# A nanobody against a Synechococcus nucleotidyltransferase domain

The target, a nucleotidyltransferase domain-containing protein from Synechococcus: MSQDIAYKKSNKITPWAVTEAKIAQVLERLLLDGSSAKIIIFGSAVRGELQFANDLDLMVIEKNISNRYQEIIRLRKLLSDVLIPIDLVVTTEESFSERSLIPGTIEYQAALQGRVLYEAS

The starting nanobody: QVQLQESGGGLVQAGGSLRLSCAASAALSTGALLGWYRQAPGKERAAAAAALLGGDGRAADSVKGRFTISRDNAKNTVYLQMNSLKPEDTAVYYCAAFEISPGFKTYWGQGTQVTVSS

Predicted complex (target, then binder):
């Protein structure tokens, strides 16, 4: 005989949930910083409903990067007060234009199914 | 479809002040980012200040302490108070809004000229 398992359904959103407001905070930080030529979100936050996303896949495209590792650290610090897990990818316009045409790359995924939040004209 | 309309631009002497207004034709989502952007001749457009519709405003480092963004949500209007203006603040100032959901929509105004004479 199976037991009836009562789930207490919770509408509670964790402090780390991906929300419109937190994505807007990310955008605010990056735009005020001024280094981004293009900003793309992709992955589960774009494919599904935001409340089911576990993280934000974020691509920041810049015109020039002198040290990619240090730029990643800088941008992570810039975004550190936004309470979501961010899978950050930082690249250049040149690298993005080449690699976004190559199936299997993260750039290809971002170009194919991503949403552009900002592009400098 | 939301339309943004800027006003308040003009000619002002260095050290002076201007207040820009940006009226939205309809209410935006609560997660929308509103902001002021500027483009000087021969330069790329850059953010001057931004505010979440439901949150605090922030200014870019280049104008921090001089520019203040505020808003009146009942009027769907955002303001940019610009104090201690310098000739390098001369630019076309655009209001923009970014709605994250649904559909990731971006709205831009047509711009208002601010000219700061030395």
């Amino acid at each position: 005989m199976s037991q009836d398992i009562a789930y207490k359904k919770s509408n509670k959103i964790t402090p780390w949930a991906v929300t419109e407001a937190k994505i807007a905070q990310v955008l605010e930080r990056l735009l005020l910083d001024g280094s981004s030529a293009k900003i793309i979100i992709f992955g589960s936050a774009v494919r599904g409903e935001l409340q089911f996303a576990n993280d934000l896949d974020l691509m920041v495209i810049e015109k020039n990067i002198s040290n990619r590792y240090q730029e990643i650290i800088r941008l992570r610090k810039l975004l550190s007060d936004v309470l979501i897990p961010i899978d950050l990818v930082v690249t250049t316009e040149e690298s993005f234009s080449e690699r976004s045409l190559i199936p299997g790359t993260i750039e290809y995924q971002a170009a194919l199914q991503g949403r552009v939040l900002y592009e400098a004209s | 479809q939301v339309q943004l309309q800027e006003s308040g631009g003009g000619l002002v002497q260095a050290g002076g002040s201007l207040r820009l207004s940006c009226a939205a034709s309809a209410a935006l989502s609560t997660g929308a980012l509103l902001g002021w952007y500027r483009q000087a001749p021969g330069k790329e457009r850059a953010a001057a200040a931004a505010a979440l519709l439901g949150g605090d405003g922030r200014a870019a480092d280049s104008v921090k302490g001089r520019f203040t963004i505020s808003r009146d949500n009942a009027k769907n209007t955002v303001y940019l108070q610009m104090n201690s203006l310098k000739p390098e603040d001369t630019a076309v100032y655009y209001c923009a809004a970014f709605e994250i959901s649904p559909g990731f929509k971006t709205y831009w105004g047509q711009g208002t000229q601010v000219t700061v004479s030395s």

Residues are numbered sequentially along each chain, without an antibody numbering scheme. The structures here are computed, so every effect on binding is a prediction, not a measurement.

The site includes a target helix carrying Glu20, Ala24, Leu27, Glu28, Leu31 and Leu32, and a strand carrying Arg115, Leu117 and Tyr118. The nanobody meets this mixture of greasy and charged side chains with its three binding loops, CDR1 to CDR3, and part of its framework. Each mutant is made from the best design so far, the incumbent, and compared with it. Mutations always refer to the binder.

## CDR3 against the strand

What happens when Phe104Gln puts an amide in place of a CDR3 ring? The mutant is much less likely to bind, by the model, and is dropped. Phe104 rests on the target's Ile41, Arg115 and Leu117, whereas the glutamine version has no reliable pose. A polar group is probably a poor partner for this largely hydrocarbon surface.

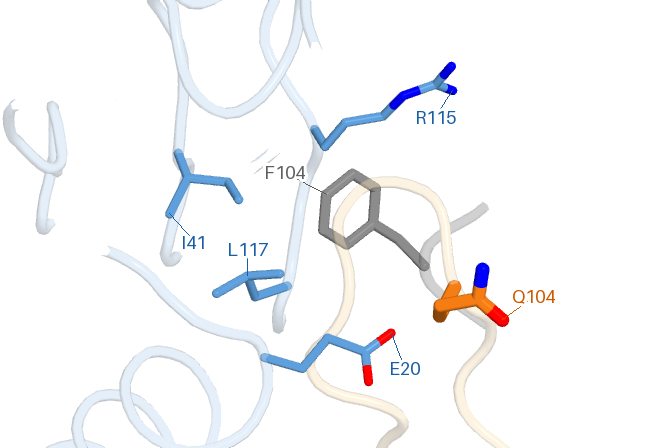
Phe104Gln, overlaid on the earlier pose near target Glu20, Ile41, Arg115 and Leu117, with the old side chain gray, the new one orange and the target blue. In every panel, a dashed line is a polar contact in that particular model; the description keeps to bonds found in a majority of the models.

And a negative charge at the same place, Phe104Asp? The model rates this mutant less likely to bind, so phenylalanine stays. Aspartate forms a salt bridge with the target's Arg115 but gives up the ring's packing. The charge pair seems to repay only part of that loss.

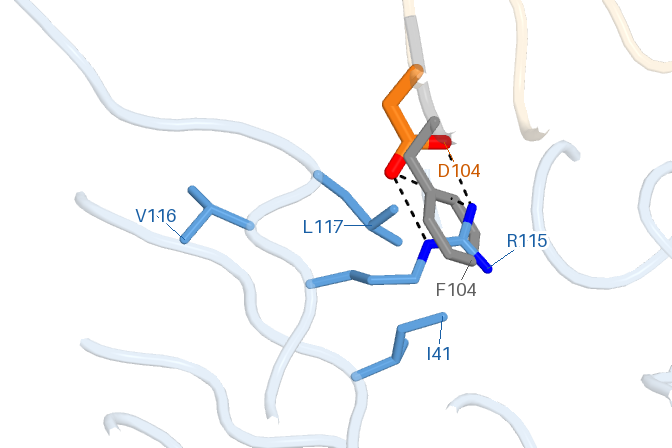
Phe104Asp with target Ile41, Arg115, Val116 and Leu117.

## CDR2 and CDR3, along helix and strand

What do Leu53Asn and Asp56Pro do together in CDR2? They give a mutant that is more likely to bind, by the model, and it becomes the incumbent. Position 53 has no lasting target contact before or after, and proline loses aspartate's faint touch on the target's Glu28. Removing an acid near another acid might help, as might stiffening the loop. The contacts do not settle it, and neither mutation can take the credit alone.

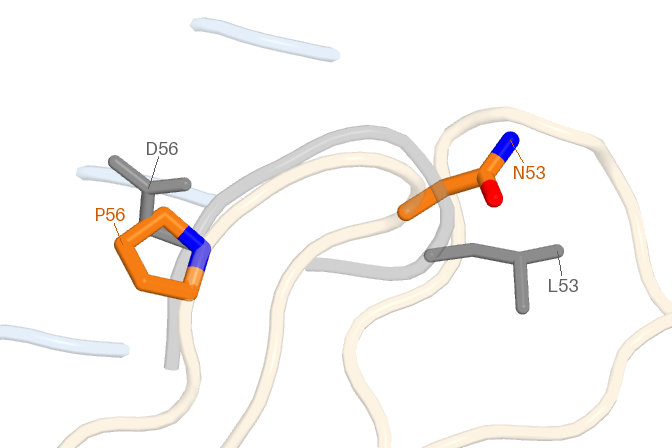
Leu53Asn and Asp56Pro, with no target residue near enough to draw.

How does the flexible, nonpolar methionine of Phe104Met fare in CDR3? The predicted likelihood of binding is about the same, and the incumbent stands. Methionine still lies against the target's Arg115 and Leu117, though it lets go of Ile41, and the binder's Ser29 loses a hydrogen bond to target Glu20. Hydrophobic character appears to matter more here than an aromatic ring.

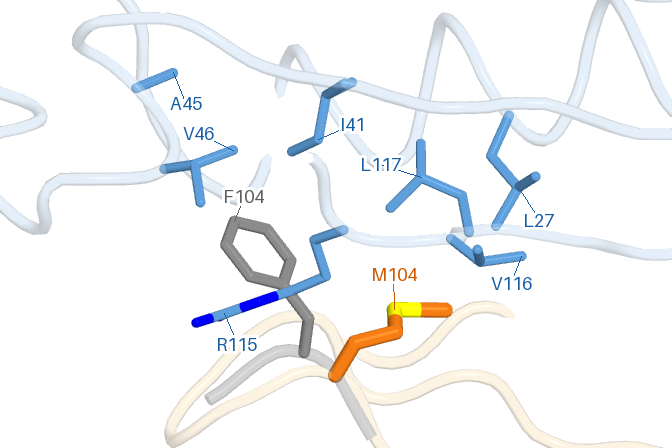
Phe104Met among target residues including Ile41, Val46, Arg115 and Leu117.

Back in CDR2, what follows from Arg58Tyr? By the model, binding becomes far less likely, and arginine is retained. Arg58 lies across the target's Glu28 and Leu32, close to the like charge of Arg29. Tyrosine removes that repulsion but touches only Glu28. The binder's Leu52 also comes off Glu28, and its Ser29 loses the bond to Glu20. Arginine's reach and its charge beside the glutamate may outweigh its awkward neighbor.

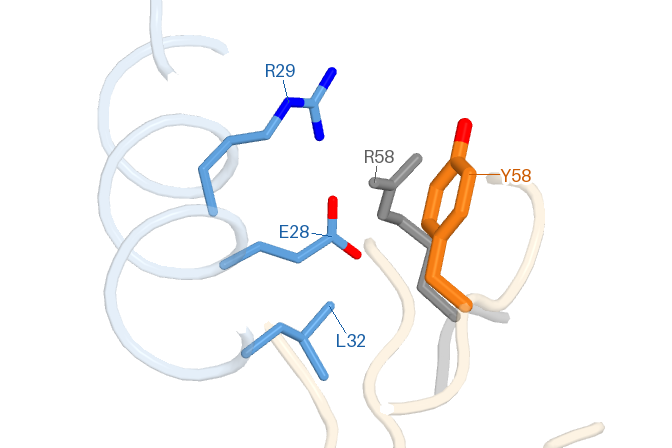
Arg58Tyr with target Glu28, Arg29 and Leu32.

Does Thr106Gln, late in CDR3, make a difference? The model finds the mutant about as likely to bind, and it is not adopted. Threonine only grazes the target's Leu117 at this stage, while glutamine hydrogen-bonds to that residue's backbone. An added bond need not bring a net gain, perhaps because both partners must first give up water.

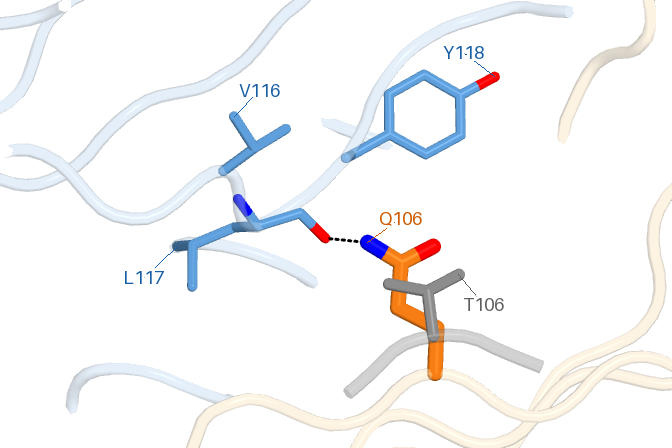
Thr106Gln beside target Val116, Leu117 and Tyr118.

## CDR1 beside the helix

What if Gly31Phe adds a large ring to CDR1? This mutant is more likely to bind, by the model, and takes over as incumbent. Glycine brushes the target's Glu20 and Ala24, yet phenylalanine has no steady contact at all. The changes come elsewhere: binder Ala32 now meets Glu20, and framework residues Tyr37 and Glu44 settle on Tyr118 and Ala120. Meanwhile binder Ser29 loses its bond to Glu20, Arg58 its packing on Glu28, and Ile100 its contact with Ala24. The effect looks indirect, possibly a reshaped loop that seats the nanobody differently.

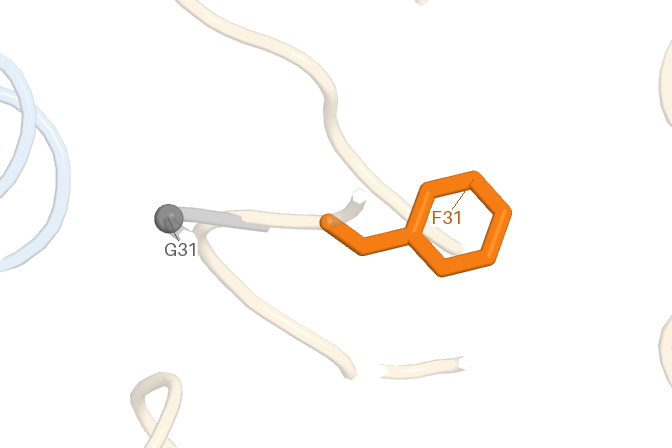
Gly31Phe, with the old binder overlaid on the new pose and no target residue close enough to show.

What about Leu34Met, further along the loop? The model sees essentially no change in the chance of binding, so leucine remains. Neither side chain holds a contact with the target, and exchanging similar hydrophobic residues presumably disturbs little.

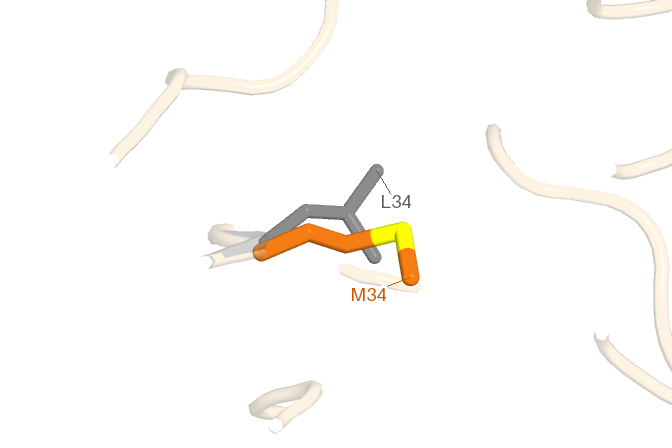
Leu34Met, with no target residue in drawing range.

## CDR3 and its neighbors between helix and strand

What comes of adding an acid to CDR3 with Gly103Glu? The mutant is about as likely to bind as the incumbent, by the model, and is set aside. Like glycine, glutamate only skims the target's Arg115. Having an opposite charge nearby does not guarantee a salt bridge.

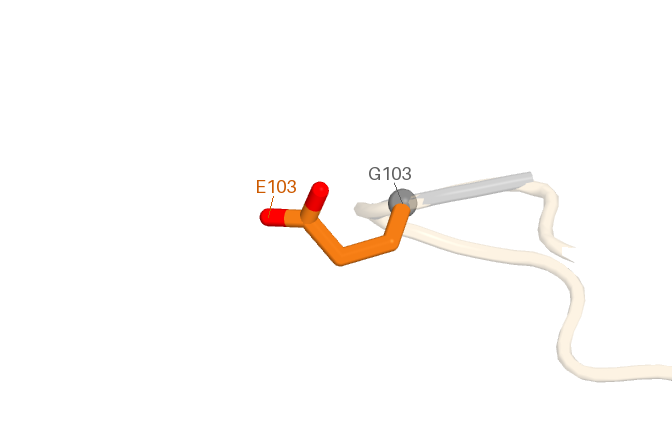
Gly103Glu, shown without target residues because none is close enough.

And an acid one position earlier, Pro102Asp? Here the model makes binding less likely, and proline is kept. Neither residue has a persistent target contact, but the binder's Phe104 loses the packing it now has against target Val46. Proline restricts the backbone, so it may be holding the loop in a shape that presents that ring.

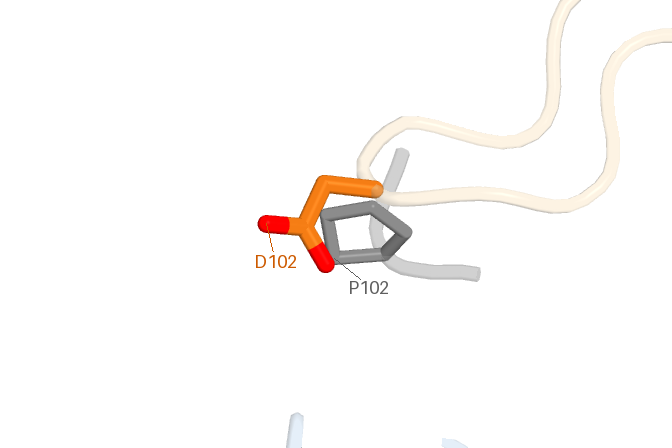
Pro102Asp, with no target residue lying close enough to appear.

How does the model take Ala50Arg in CDR2 combined with Ser101Asn in CDR3? It judges the mutant far less likely to bind, and neither mutation is kept. In the incumbent, Ala50 sits against the target's Leu32 and Ser101 against the target's Leu50. The mutant finds no dependable pose. A long, charged arginine could crowd the nonpolar contact with Leu32, but the two effects cannot be separated here.

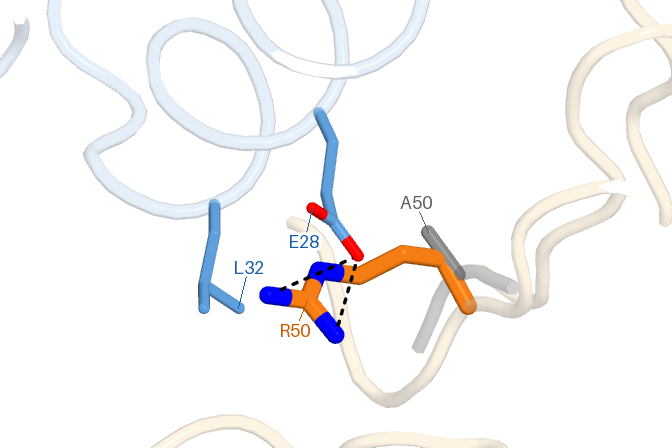
Ala50Arg with target Glu28 and Leu32.

What does Phe98Ile do at the base of CDR3? By the model, the mutant is more likely to bind, and it is the new incumbent. Phenylalanine touches the target's Leu27 and Leu31, and isoleucine only Leu27, but the binder's Ile100 regains its contact with Ala24. A smaller, branched side chain may let the loop fit the helix better while keeping the spot hydrophobic.

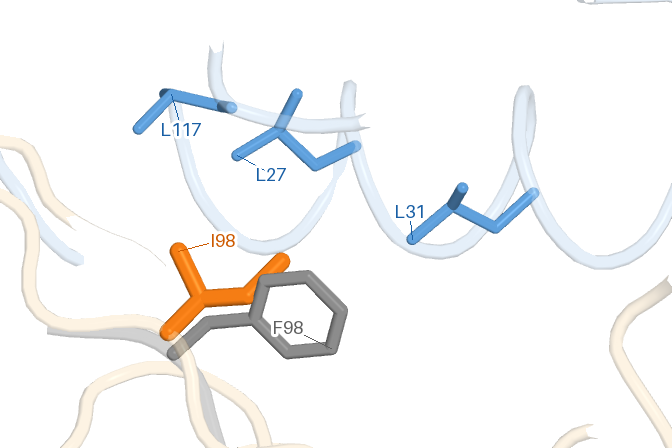
Phe98Ile with target Leu27, Leu31 and Leu117.

What about a larger ring, Phe104Trp? The modelled chance of binding hardly moves, so the incumbent holds. Phenylalanine now leans on the target's Val46 and Arg115. Tryptophan keeps these and adds Ile23, Ile41, Ala45, Leu50 and Leu117. There is evidently room for it, though the contacts do not explain why so much extra packing brings no gain.

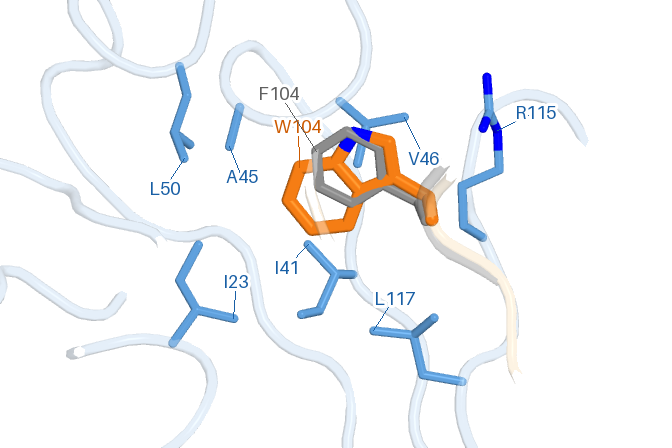
Phe104Trp amid target Ile23, Ile41, Ala45, Val46, Leu50, Arg115 and Leu117.

Does Ser101His change the picture? The mutant is neither more nor less likely to bind, by the model, and is not carried forward. Serine now makes only glancing contact with the target's Glu20 and Leu50, and histidine does the same.

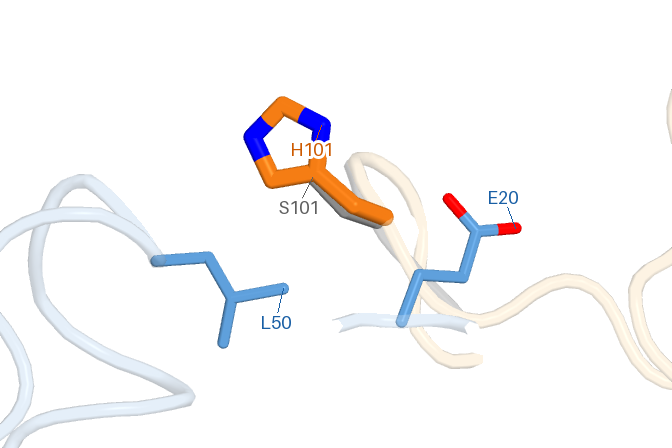
Ser101His near target Glu20 and Leu50.

And a greasy side chain there, Ser101Leu? Again the model puts the likelihood of binding about level, and serine stays. Leucine does press against the target's Glu20 and Leu50, to no clear benefit. With serine, histidine and leucine faring alike, this looks like a tolerant edge position.

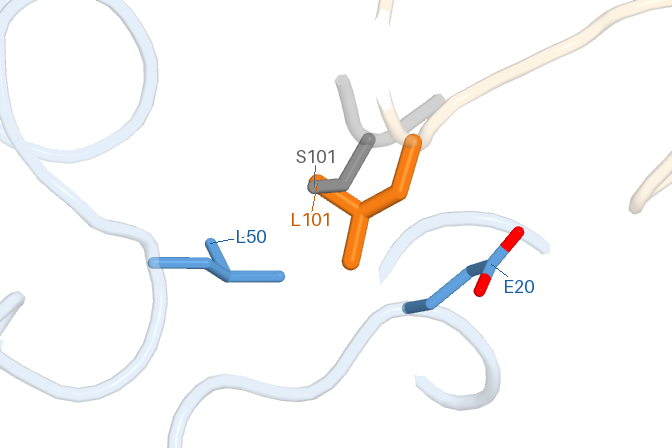
Ser101Leu near target Glu20 and Leu50.

## The strand's edge and the helix face

What happens with Thr106His in CDR3? This mutant is much less likely to bind, by the model, and is rejected. In the present incumbent, threonine hydrogen-bonds to the backbone of target Leu117, whereas histidine only brushes Leu117 and Tyr118. The binder's Tyr37 comes away from Leu31 and Tyr118, and its Glu44 from Ala120. New packing of binder Glu44 on Lys63, Arg58 on Glu28 and Phe104 on Leu117 does not compensate. Losing the backbone bond may unseat the framework.

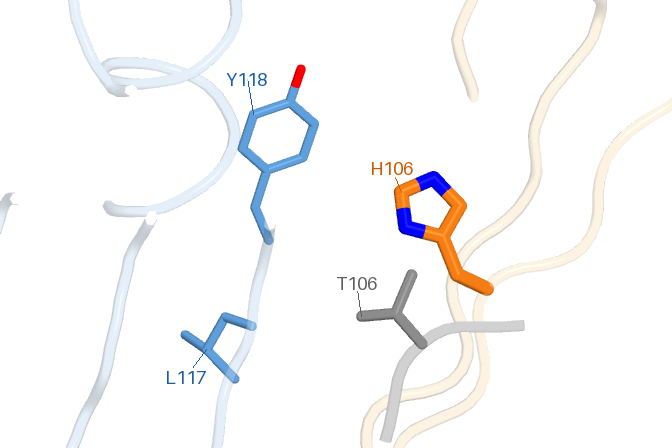
Thr106His beside target Leu117 and Tyr118.

What about Leu33Lys in CDR1 together with Arg58Tyr in CDR2? Binding is far less likely, by the model, and both are discarded. Leu33 covers the target's Leu27 and Glu28, and Arg58 now forms a salt bridge with Glu28. With both replaced, no trustworthy pose emerges. Lysine might pair with the glutamate, but would put a charge against Leu27. Since Arg58Tyr was already very costly alone, the lysine's share is unknown.

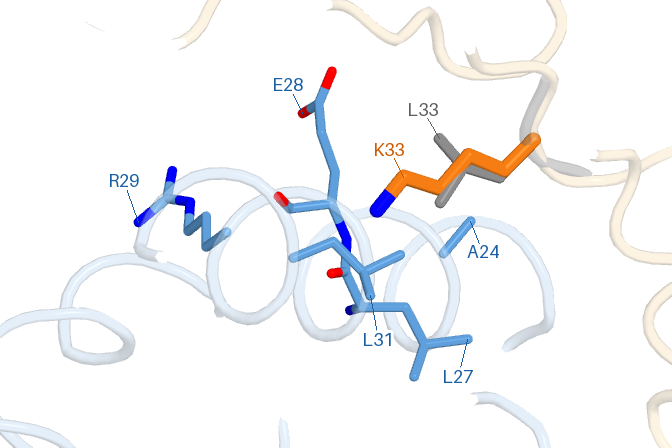
Leu33Lys, overlaid on the earlier pose near target Ala24, Leu27, Glu28, Arg29 and Leu31.

How does Ala50Arg in CDR2 fare when paired with Ile98Gln in CDR3? The model again finds a mutant much less likely to bind, and the incumbent is unchanged. Ala50 and Ile98 rest on the target's Leu32 and Leu27 respectively, and the mutant cannot be placed with confidence. Both mutations put polar groups against leucines, so either could be responsible. Arg50 is suspect after appearing in two such pairs, but it is never tested alone.

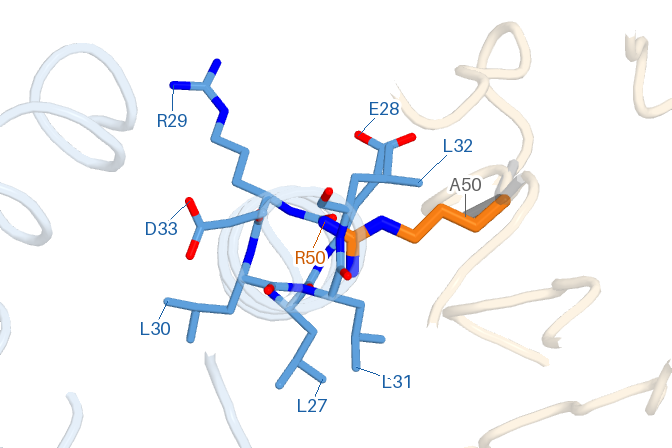
Ala50Arg, overlaid on the earlier pose near target residues including Glu28, Leu31 and Leu32.

What does Thr106Met do in CDR3? It leaves the mutant far less likely to bind, by the model, so threonine is retained. Methionine lies against the target's Tyr118, but the hydrogen bond to Leu117's backbone is gone. Binder Ser101 gains a backbone hydrogen bond to Glu20 and Phe104 packs on Leu117, without rescuing the design. Glutamine made the Leu117 bond and was tolerated in an earlier incumbent, while histidine and methionine lack it, which suggests that the bond matters.

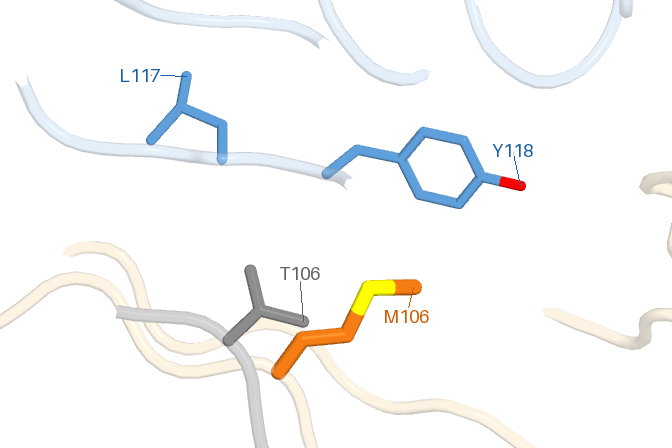
Thr106Met beside target Leu117 and Tyr118.

## The whole interface

The best design overall: QVQLQESGGGLVQAGGSLRLSCAASAALSTFALLGWYRQAPGKERAAAAAALNGGPGRAADSVKGRFTISRDNAKNTVYLQMNSLKPEDTAVYYCAAIEISPGFKTYWGQGTQVTVSS

It carries Gly31Phe, Leu53Asn, Asp56Pro and Phe98Ile. By the model, it is much more likely to bind than the starting nanobody, and its interface is predicted with confidence. Of these four residues, only Ile98 is in steady contact with the target.

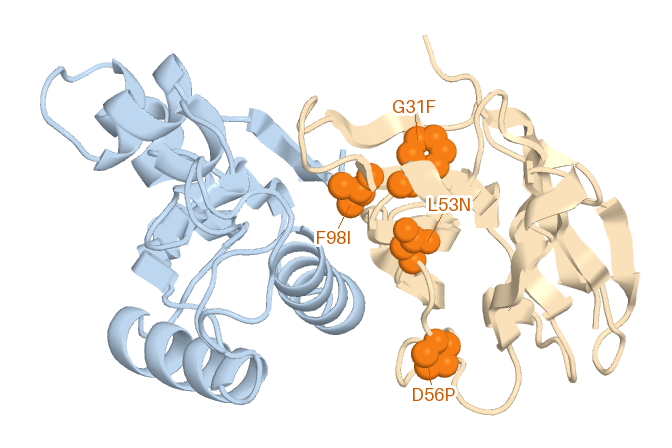
The final complex, with the target pale blue, the binder pale orange and the side chains that differ from the start as orange spheres.

So what does this target want? Along its helix, the predictions favor nonpolar cover: binder Leu33, Ile98 and Ile100 on Leu27, Tyr37 and Ala47 on Leu31, Ala47 and Ala50 on Leu32, and Leu52 on Ala24. They prefer isoleucine to phenylalanine at 98, and arginine to tyrosine at 58, where it pairs with target Glu28.

At the strand, they favor a sizeable hydrophobic residue at 104, whether phenylalanine, methionine or tryptophan, and a side chain at 106 that can hydrogen-bond to the backbone of target Leu117. The modelled framework adds Tyr37 and Trp108 against Tyr118, a salt bridge from Glu44 to Lys63, and hydrogen bonds from Arg45 along target residues 118 to 120.

Away from direct contact, the predictions favor Phe31, Pro102 and the Asn53 and Pro56 pair, perhaps for loop shape, and show some latitude at 34, 101 and 103. They argue against glutamine or aspartate at 104, histidine or methionine at 106, and aspartate at 102. More tentatively, since the evidence comes from paired mutations, they discourage charged or polar side chains at 33, 50 and 98, which face the target's leucines.